# Mutational analysis of an antibody Fv against a cyanobacterial NUDIX protein

The surface covered by this antibody Fv is a patchwork of acidic loops and exposed hydrophobic side chains, spread over several strands and the edge of a helix. It belongs to a NUDIX domain-containing protein from Cyanobacteriota. All structures here are predicted, and every binding outcome is computed from them rather than measured.

Target sequence: MNYPVSERVGAFIIRKNVKSLYELLLFEHPDCEESPIQIPGGGIESGESIEAALNREIHEESGLTNLKIIRKLGIADICWLDTKITNRRHCFLLEASFITRDRWEHIVHGDGIDAGFRFSYFWHRPAIDFTLPDEFRVFMTPHHIPELYNSVS

Starting Fv: VH: EVQLVQSGAEVKKPGESLKISCKGSGYSFKPYGIGWVRQMPGKGLEWMGDIFIANDKATYSEKFKVQVTISADKSISTAYLQWSSLKASDTAMYYCARLVVYLPYYYETYMEYWGQGTLVTVSS VL: DIVMTQTPLSLSVTPGQPASISCRSSQSLVDPLYNQRLHWYLQKPGQSPQLLIYKGSNRFSGVPDRFSGSGSGTDFTLKISRVEAEDVGVYYCSQTEDFPYTFGQGTKVEIK

Modelled complex:
């Protein structure tokens, strides 16, 4: 596929809960129930570094700041025939164990197409179920994020 | 309850302009799209194009690209289909439908809820 | 353009009997996330189309469980396990894998 590339970031944000087990931060769309559960992320702007875009999107979409990057997980390319665009997502694992709040809503900031939308955040431990976001499935493995899958602490 | 209410039937002559409307209610308008479908008398369904409300971006079937304009007014939860110069071959039923889209990453474009249709008759 | 071919184009069914409608696409409808970009609609006489099945096999809210969708890739089937009087109308399959989005020709279902 030789489509134009839209450069994007994706944030896999984890914390240890009170039982010392890792949970992943996810959000849903209260005003658009058909939308899948997702992680924070979005487009990299002209002249913006990948790390700057990552921090900006996390802040705009969740209100969170000052998260520490643990590691880069990799790059996921998704090519859509109808739009003729390759979405290239640079995905990172970030630590947020200092956050103790279990749920919150956030009104998205900035000038993006999602500005003013309401995102509802919650923490999730991966289990055998089918509610995991489809578009992030490539990194939802014990190989990529062993922290989420270790049952022995 | 999700509803899409379209403007009433139109009888027009060739060369006249027309703008028909589709008003959404019972849901948050901005995160969805509106698609337009033509059904010629006794025929099947044809996708004409759609508009993604959040970015005001319209996408057209090549067949209709030059013939119509798709637009929306977010402040009144209304999408529009517009001709600058109607032809007799534009005689058809026109439906709007709410599109499911995924934010902010990609589109999912099946048509959940449909308007009641607007019959447009163009005859000399 | 992706061509959608429905068979049969017309179907006359005794009430309470099953019905089956085939939809074949000229190209695979599997997207990069392995979703089947194939949907089924019913247009009852004098009404707007209504969504029955989305993404190959998912029943839309309020659709009776006698309707089911199956298939993958290029071959899809809509089944009605027990046809009722309110099921009469024209059934359309539709693809949203590539522009222009296209519909099948329709299958008219009648009660005999």
């Amino acid at each position: 596929m030789n489509y134009p590339v839209s450069e994007r970031v994706g944030a896999f944000i984890i914390r240890k809960n009170v039982k010392s087990l890792y949970e992943l931060l996810l959000f849903e769309h209260p005003d658009c129930e058909e939308s899948p559960i997702q992680i924070p992320g979005g487009g990299i702007e002209s002249g913006e570094s990948i790390e700057a875009a990552l921090n900006r999107e996390i802040h705009e979409e969740s209100g969170l700041t000052n998260l520490k990057i643990i590691r880069k997980l990799g790059i996921a390319d998704i090519c859509w025939l109808d739009t003729k665009i390759t979405n290239r997502r640079h995905c990172f694992l970030l630590e947020a164990s200092f956050i103790t709040r279990d749920r919150w809503e956030h009104i998205v900031h900035g000038d993006g197409i999602d500005a003013g939308f309401r995102f509802s955040y919650f923490w999730h431990r991966p289990a055998i179920d089918f509610t995991l976001p489809d578009e992030f499935r490539v990194f939802m493995t014990p190989h990529h994020i062993p922290e989420l899958y270790n049952s022995v602490s | 309850e999700v509803q899409l209410v379209q403007s009433g039937a139109e009888v027009k002559k060739p060369g006249e302009s027309l703008k028909i409307s589709c008003k959404g209610s019972g849901y948050s308008f901005k995160p969805y799209g509106i698609g337009w479908v033509r059904q010629m008398p006794g025929k099947g369904l044809e996708w004409m194009g759609d508009i993604f409300i959040a970015n005001d971006k319209a996408t057209y079937s090549e067949k209709f690209k030059v013939q119509v304009t798709i637009s929306a007014d977010k402040s009144i939860s209304t999408a529009y289909l517009q001709w600058s110069s109607l032809k007799a071959s534009d005689t058809a039923m026109y439906y709007c439908a709410r599109l499911v889209v995924y934010l902010p990453y990609y589109y999912e474009t099946y048509m959940e809820y449909w308007g009641q249709g607007t019959l447009v008759t163009v005859s000399s | 353009d992706i061509v959608m071919t429905q068979t049969p184009l017309s179907l006359s069914v005794t009430p309470g009997q099953p019905a089956s409608i085939s939809c074949r696409s000229s190209q695979s409808l599997v997207d990069p996330l392995y979703n089947q970009r194939l949907h089924w609609y019913l247009q009852k006489p004098g009404q707007s189309p209504q969504l029955l099945i989305y993404k190959g096999s998912n029943r839309f809210s309020g659709v009776p469980d006698r309707f089911s969708g199956s298939g993958s890739g290029t071959d899809f089937t809509l089944k009605i396990s027990r046809v009722e009087a309110e099921d009469v109308g024209v059934y359309y399959c539709s693809q949203t894998e590539d522009f222009p989005y296209t519909f099948g020709q329709g299958t008219k279902v009648e009660i005999k």

Numbering runs sequentially along each chain. Binder residues are marked heavy or light, and all others belong to the target. At the start, the heavy chain covers the loop around Glu34 and the patch formed by Ile113 and Phe117, while the light chain lies mainly along Ile78 to Lys84. Each round makes one mutation in the running best, initially the starting Fv.

## The light chain beside Leu81 and Asp82

With light Y101K in place, the target is predicted to be engaged worse than by the starting Fv, which is retained. The CDR-L3 tyrosine hydrogen-bonds to Asp82. Lysine could in principle pair with that carboxylate, but it has no well-defined position in the model, suggesting that the bond is lost without replacement.

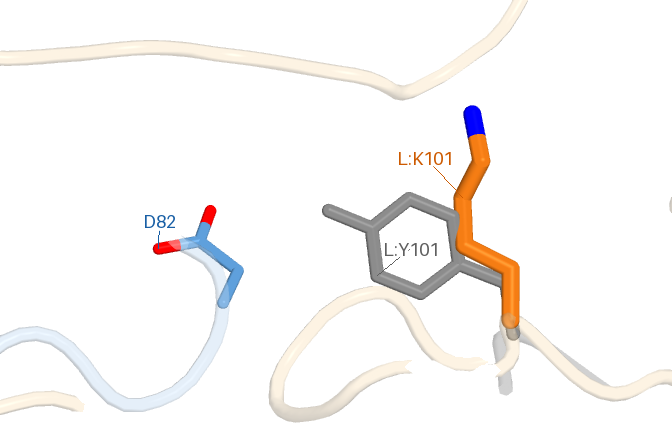
Light Y101K beside Asp82, with the old side chain in gray, the new one in orange and the target in blue. Here and below, any dashes link polar atoms that lie close in one sampled model; the description keeps to bonds found in a majority of the models.

Light E97V, also in CDR-L3, raises predicted affinity and is carried forward. The glutamate rests against Leu81, whereas valine only grazes Leu81 and Asp82, and light Arg37 loses its salt bridge to Asp82. These contacts do not explain the gain, although removing a negative charge near Asp82 may help.

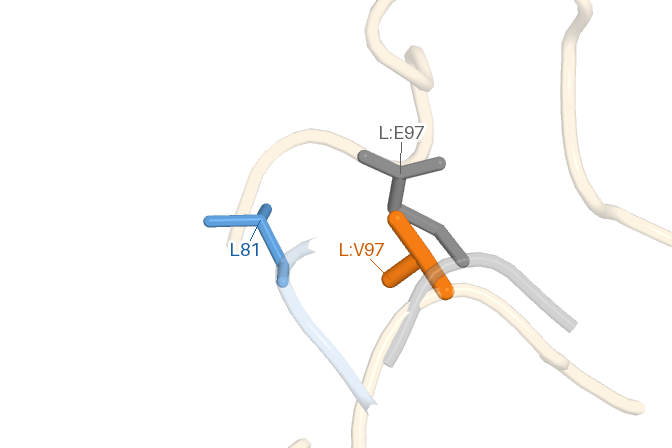
Light E97V beside Leu81.

## Around Ile113, Trp80 and Gln38

The heavy P104F variant's computed affinity is maintained, so the running best stands. The CDR-H3 proline contacts Ile113 and hydrogen-bonds to Arg8 through its backbone. Phenylalanine instead meets Glu61 and Asp114, while heavy Ala54 loses contact with Phe117, apparently an even exchange.

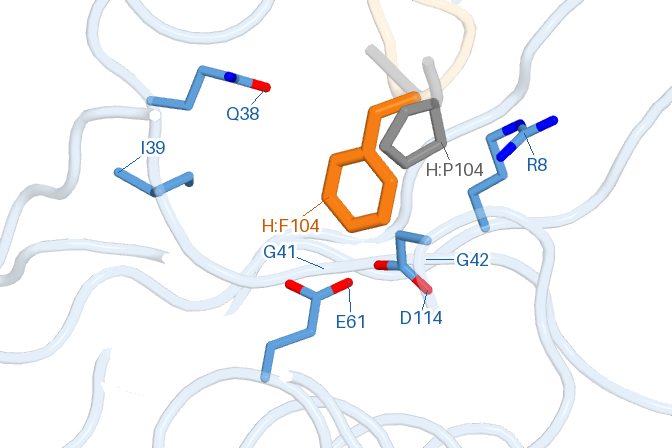
Heavy P104F with Arg8, Gln38, Glu61 and Asp114.

As for light R37W, the binder ends up binding far worse in the prediction, and arginine stays. By now this CDR-L1 residue only brushes Trp80, and its replacement cannot be placed reliably. So slight a contact hardly explains the loss; the positive charge may suit this acidic surface, or the bulky indole may not fit.

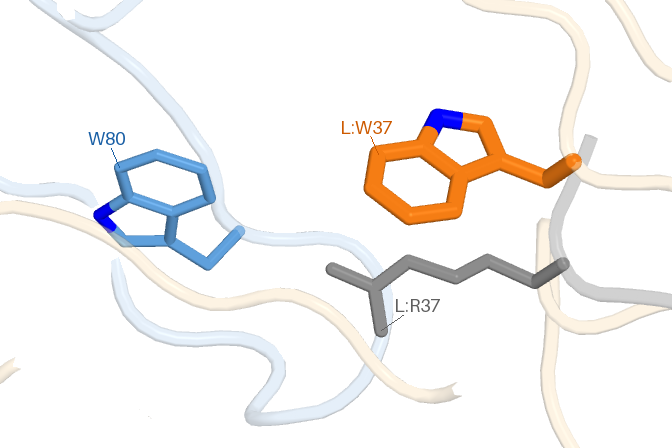
Light R37W beside Trp80.

For the heavy A54W variant, we expect weaker binding than the running best's, and it is set aside. The CDR-H2 alanine sits against Phe117. Tryptophan reaches both Phe117 and Ile113, but heavy Leu103 loses its own contact with Ile113, so the larger ring may compete with a neighbouring loop.

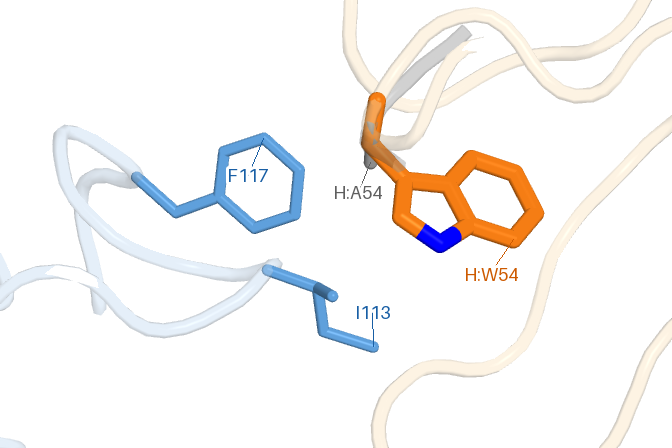
Heavy A54W with Ile113 and Phe117.

With heavy Y105I in place, the modelled Fv engages the target about as well as the running best, which is kept. The CDR-H3 tyrosine lies against Gln38, Gly41, Arg89 and Phe136, and hydrogen-bonds to Glu61 and the Gly41 backbone. Isoleucine retains only the Gln38 and Phe136 contacts, suggesting that the others bring little net benefit.

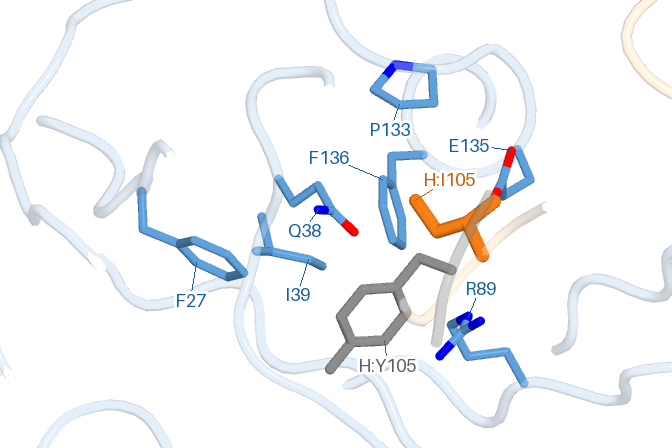
Heavy Y105I among Gln38, Arg89, Glu135 and Phe136.

Heavy P104A leaves predicted affinity essentially unchanged and is not adopted. Alanine merely skims Arg8 and Ile113, the proline's two partners. Since phenylalanine is also tolerated, neither ring rigidity nor size seems decisive here.

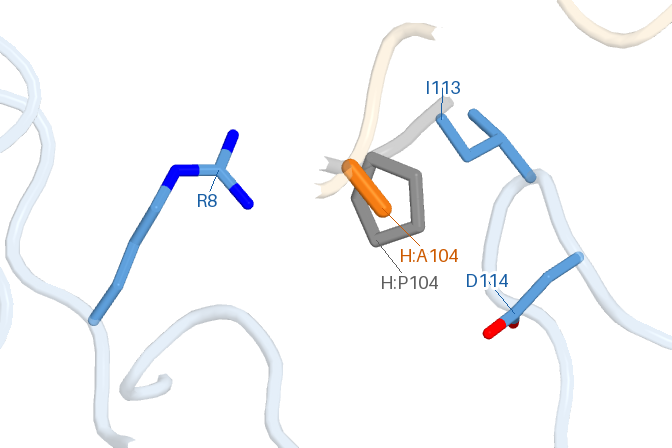
Heavy P104A with Arg8, Ile113 and Asp114.

## Polar contacts at Lys84, Glu34 and Gln38

The light D98W variant's predicted affinity falls sharply, and aspartate is kept. Both side chains contact Leu81 from CDR-L3, but only aspartate forms a salt bridge with Lys84. New contacts from light Val97 to Leu81 and light Phe99 to Thr83 do not compensate, which points to the charge pair as the important interaction.

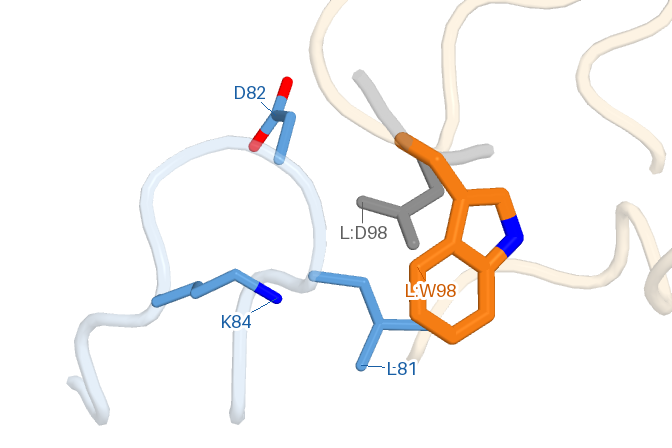
Light D98W with Leu81, Asp82 and Lys84.

As for heavy Y32P, the Fv is computed to bind far worse, and the mutation is discarded. The CDR-H1 tyrosine lies across Cys32 and Glu34 and hydrogen-bonds to the latter, whereas the proline's placement is uncertain. Proline offers neither an aromatic face nor a donor, and may also distort the loop.

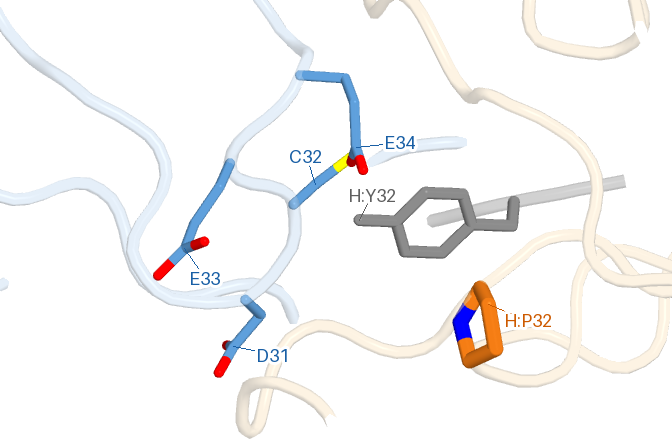
Heavy Y32P beside Asp31, Cys32, Glu33 and Glu34.

For heavy Y105S, we expect binding on par with the running best's, and tyrosine again remains. In place of the ring's broad network, serine hydrogen-bonds to Gln38 and touches Phe136. Tyrosine, isoleucine and serine all reach these two residues, which may be all the position needs.

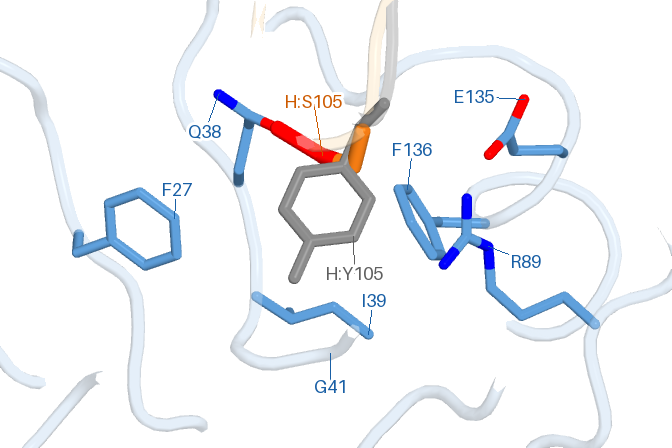
Heavy Y105S among Gln38, Gly41, Arg89 and Phe136.

## The acidic loop from Asp31 to Glu34

With heavy S28V in place, the target is predicted to be engaged better, and this variant becomes the running best. Both CDR-H1 side chains lean on Asp31, with valine offering more nonpolar surface. Elsewhere, heavy Pro104 gains contact with Phe119, while heavy Tyr105 meets Ile39 and hydrogen-bonds to the Pro40 backbone. The benefit may therefore be partly indirect.

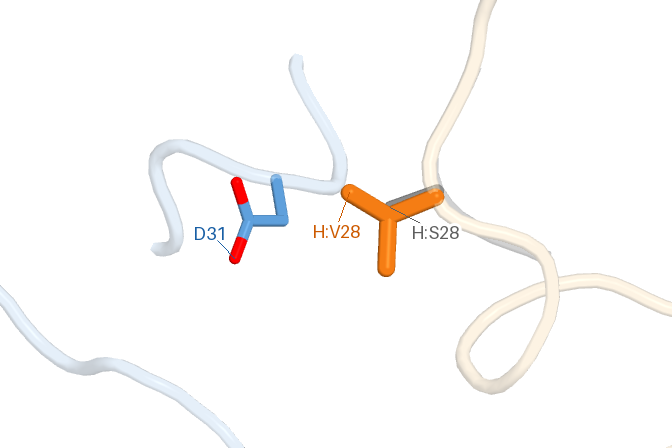
Heavy S28V beside Asp31.

In the next round, heavy E112N raises computed affinity and is carried forward. The CDR-H3 glutamate holds a negative charge close to Glu34, whereas neutral asparagine hydrogen-bonds to it. Replacing repulsion with attraction is the likeliest explanation, although other contacts also shift. Heavy Phe52 gains Ile113 and heavy Leu103 gains His29 and Cys32, while heavy Pro31 loses His29 and heavy Pro104 loses Arg8 and Phe119.

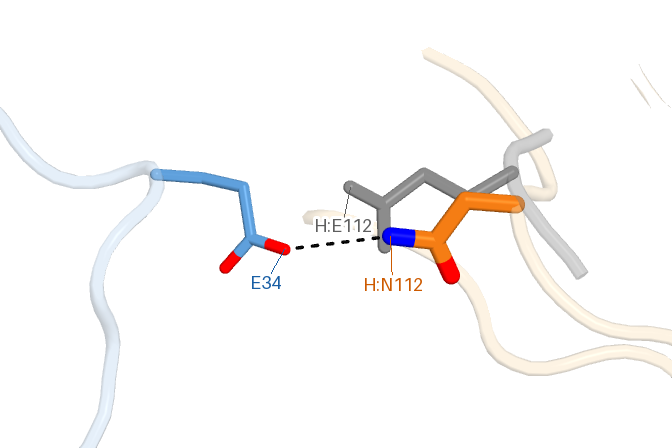
Heavy E112N beside Glu34.

## Contacts at Asp134 and Ile113

The light Y34G variant's modelled affinity is maintained, leaving the running best in place. Tyrosine and glycine alike make only glancing contact with Asp134, so this CDR-L1 ring appears dispensable. Heavy Phe52 parts from Ile113, perhaps offset as heavy Pro31 regains His29, light Leu33 reaches Asp134 and light Tyr101 recovers its hydrogen bond to Asp82.

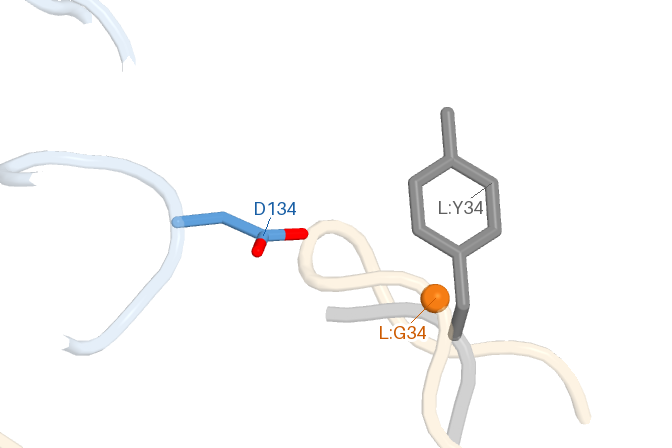
Light Y34G beside Asp134.

As for heavy Y106M, the binder is expected to bind about as well as before, and tyrosine is retained. Either CDR-H3 side chain rests on Ile113, suggesting that nonpolar surface suffices. Heavy Pro31 gains contact with His29, while heavy Leu103 loses His29 and Ser35.

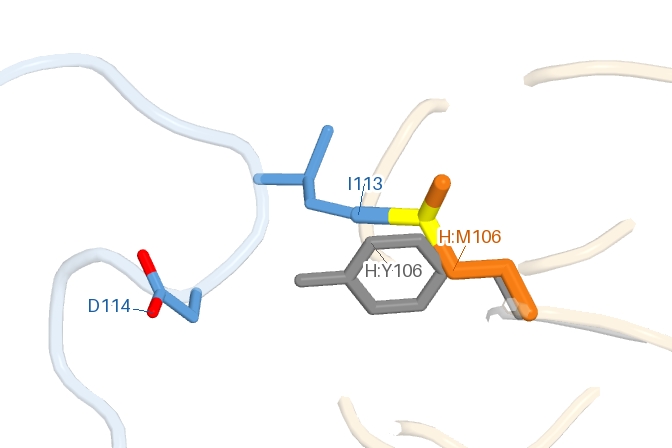
Heavy Y106M with Ile113 and Asp114.

## The interface as a whole

The overall best design combines light E97V with heavy S28V and E112N, and is predicted to bind far better than the start, with a confidently modelled interface.

Final Fv: VH: EVQLVQSGAEVKKPGESLKISCKGSGYVFKPYGIGWVRQMPGKGLEWMGDIFIANDKATYSEKFKVQVTISADKSISTAYLQWSSLKASDTAMYYCARLVVYLPYYYETYMNYWGQGTLVTVSS VL: DIVMTQTPLSLSVTPGQPASISCRSSQSLVDPLYNQRLHWYLQKPGQSPQLLIYKGSNRFSGVPDRFSGSGSGTDFTLKISRVEAEDVGVYYCSQTVDFPYTFGQGTKVEIK

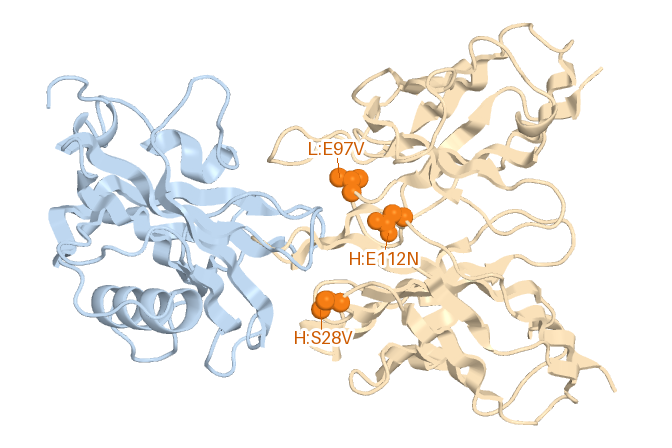
The final complex, with the target in pale blue, the binder in pale orange and the side chains of light E97V, heavy S28V and heavy E112N as orange spheres.

The predictions favor a binder that complements the target's charges. Glu34 is best met by an aromatic hydrogen-bond donor at heavy 32 and a neutral amide at heavy 112, alongside the untested salt bridge from heavy Arg98. Lys84 calls for a carboxylate at light 98. Along Trp80 to Asp82, the preferred residues are arginine at light 37, valine at light 97 and tyrosine at light 101. Valine also suits heavy 28, and a small side chain suits heavy 54 against Phe117.

Heavy 104, 105 and 106 and light 34 tolerate the substitutions tried, however extensive some of their contacts look. The predictions argue against glutamate near the target's own acids, proline at heavy 32, lysine at light 101, and tryptophan at light 37, light 98 or heavy 54, even where it adds contacts.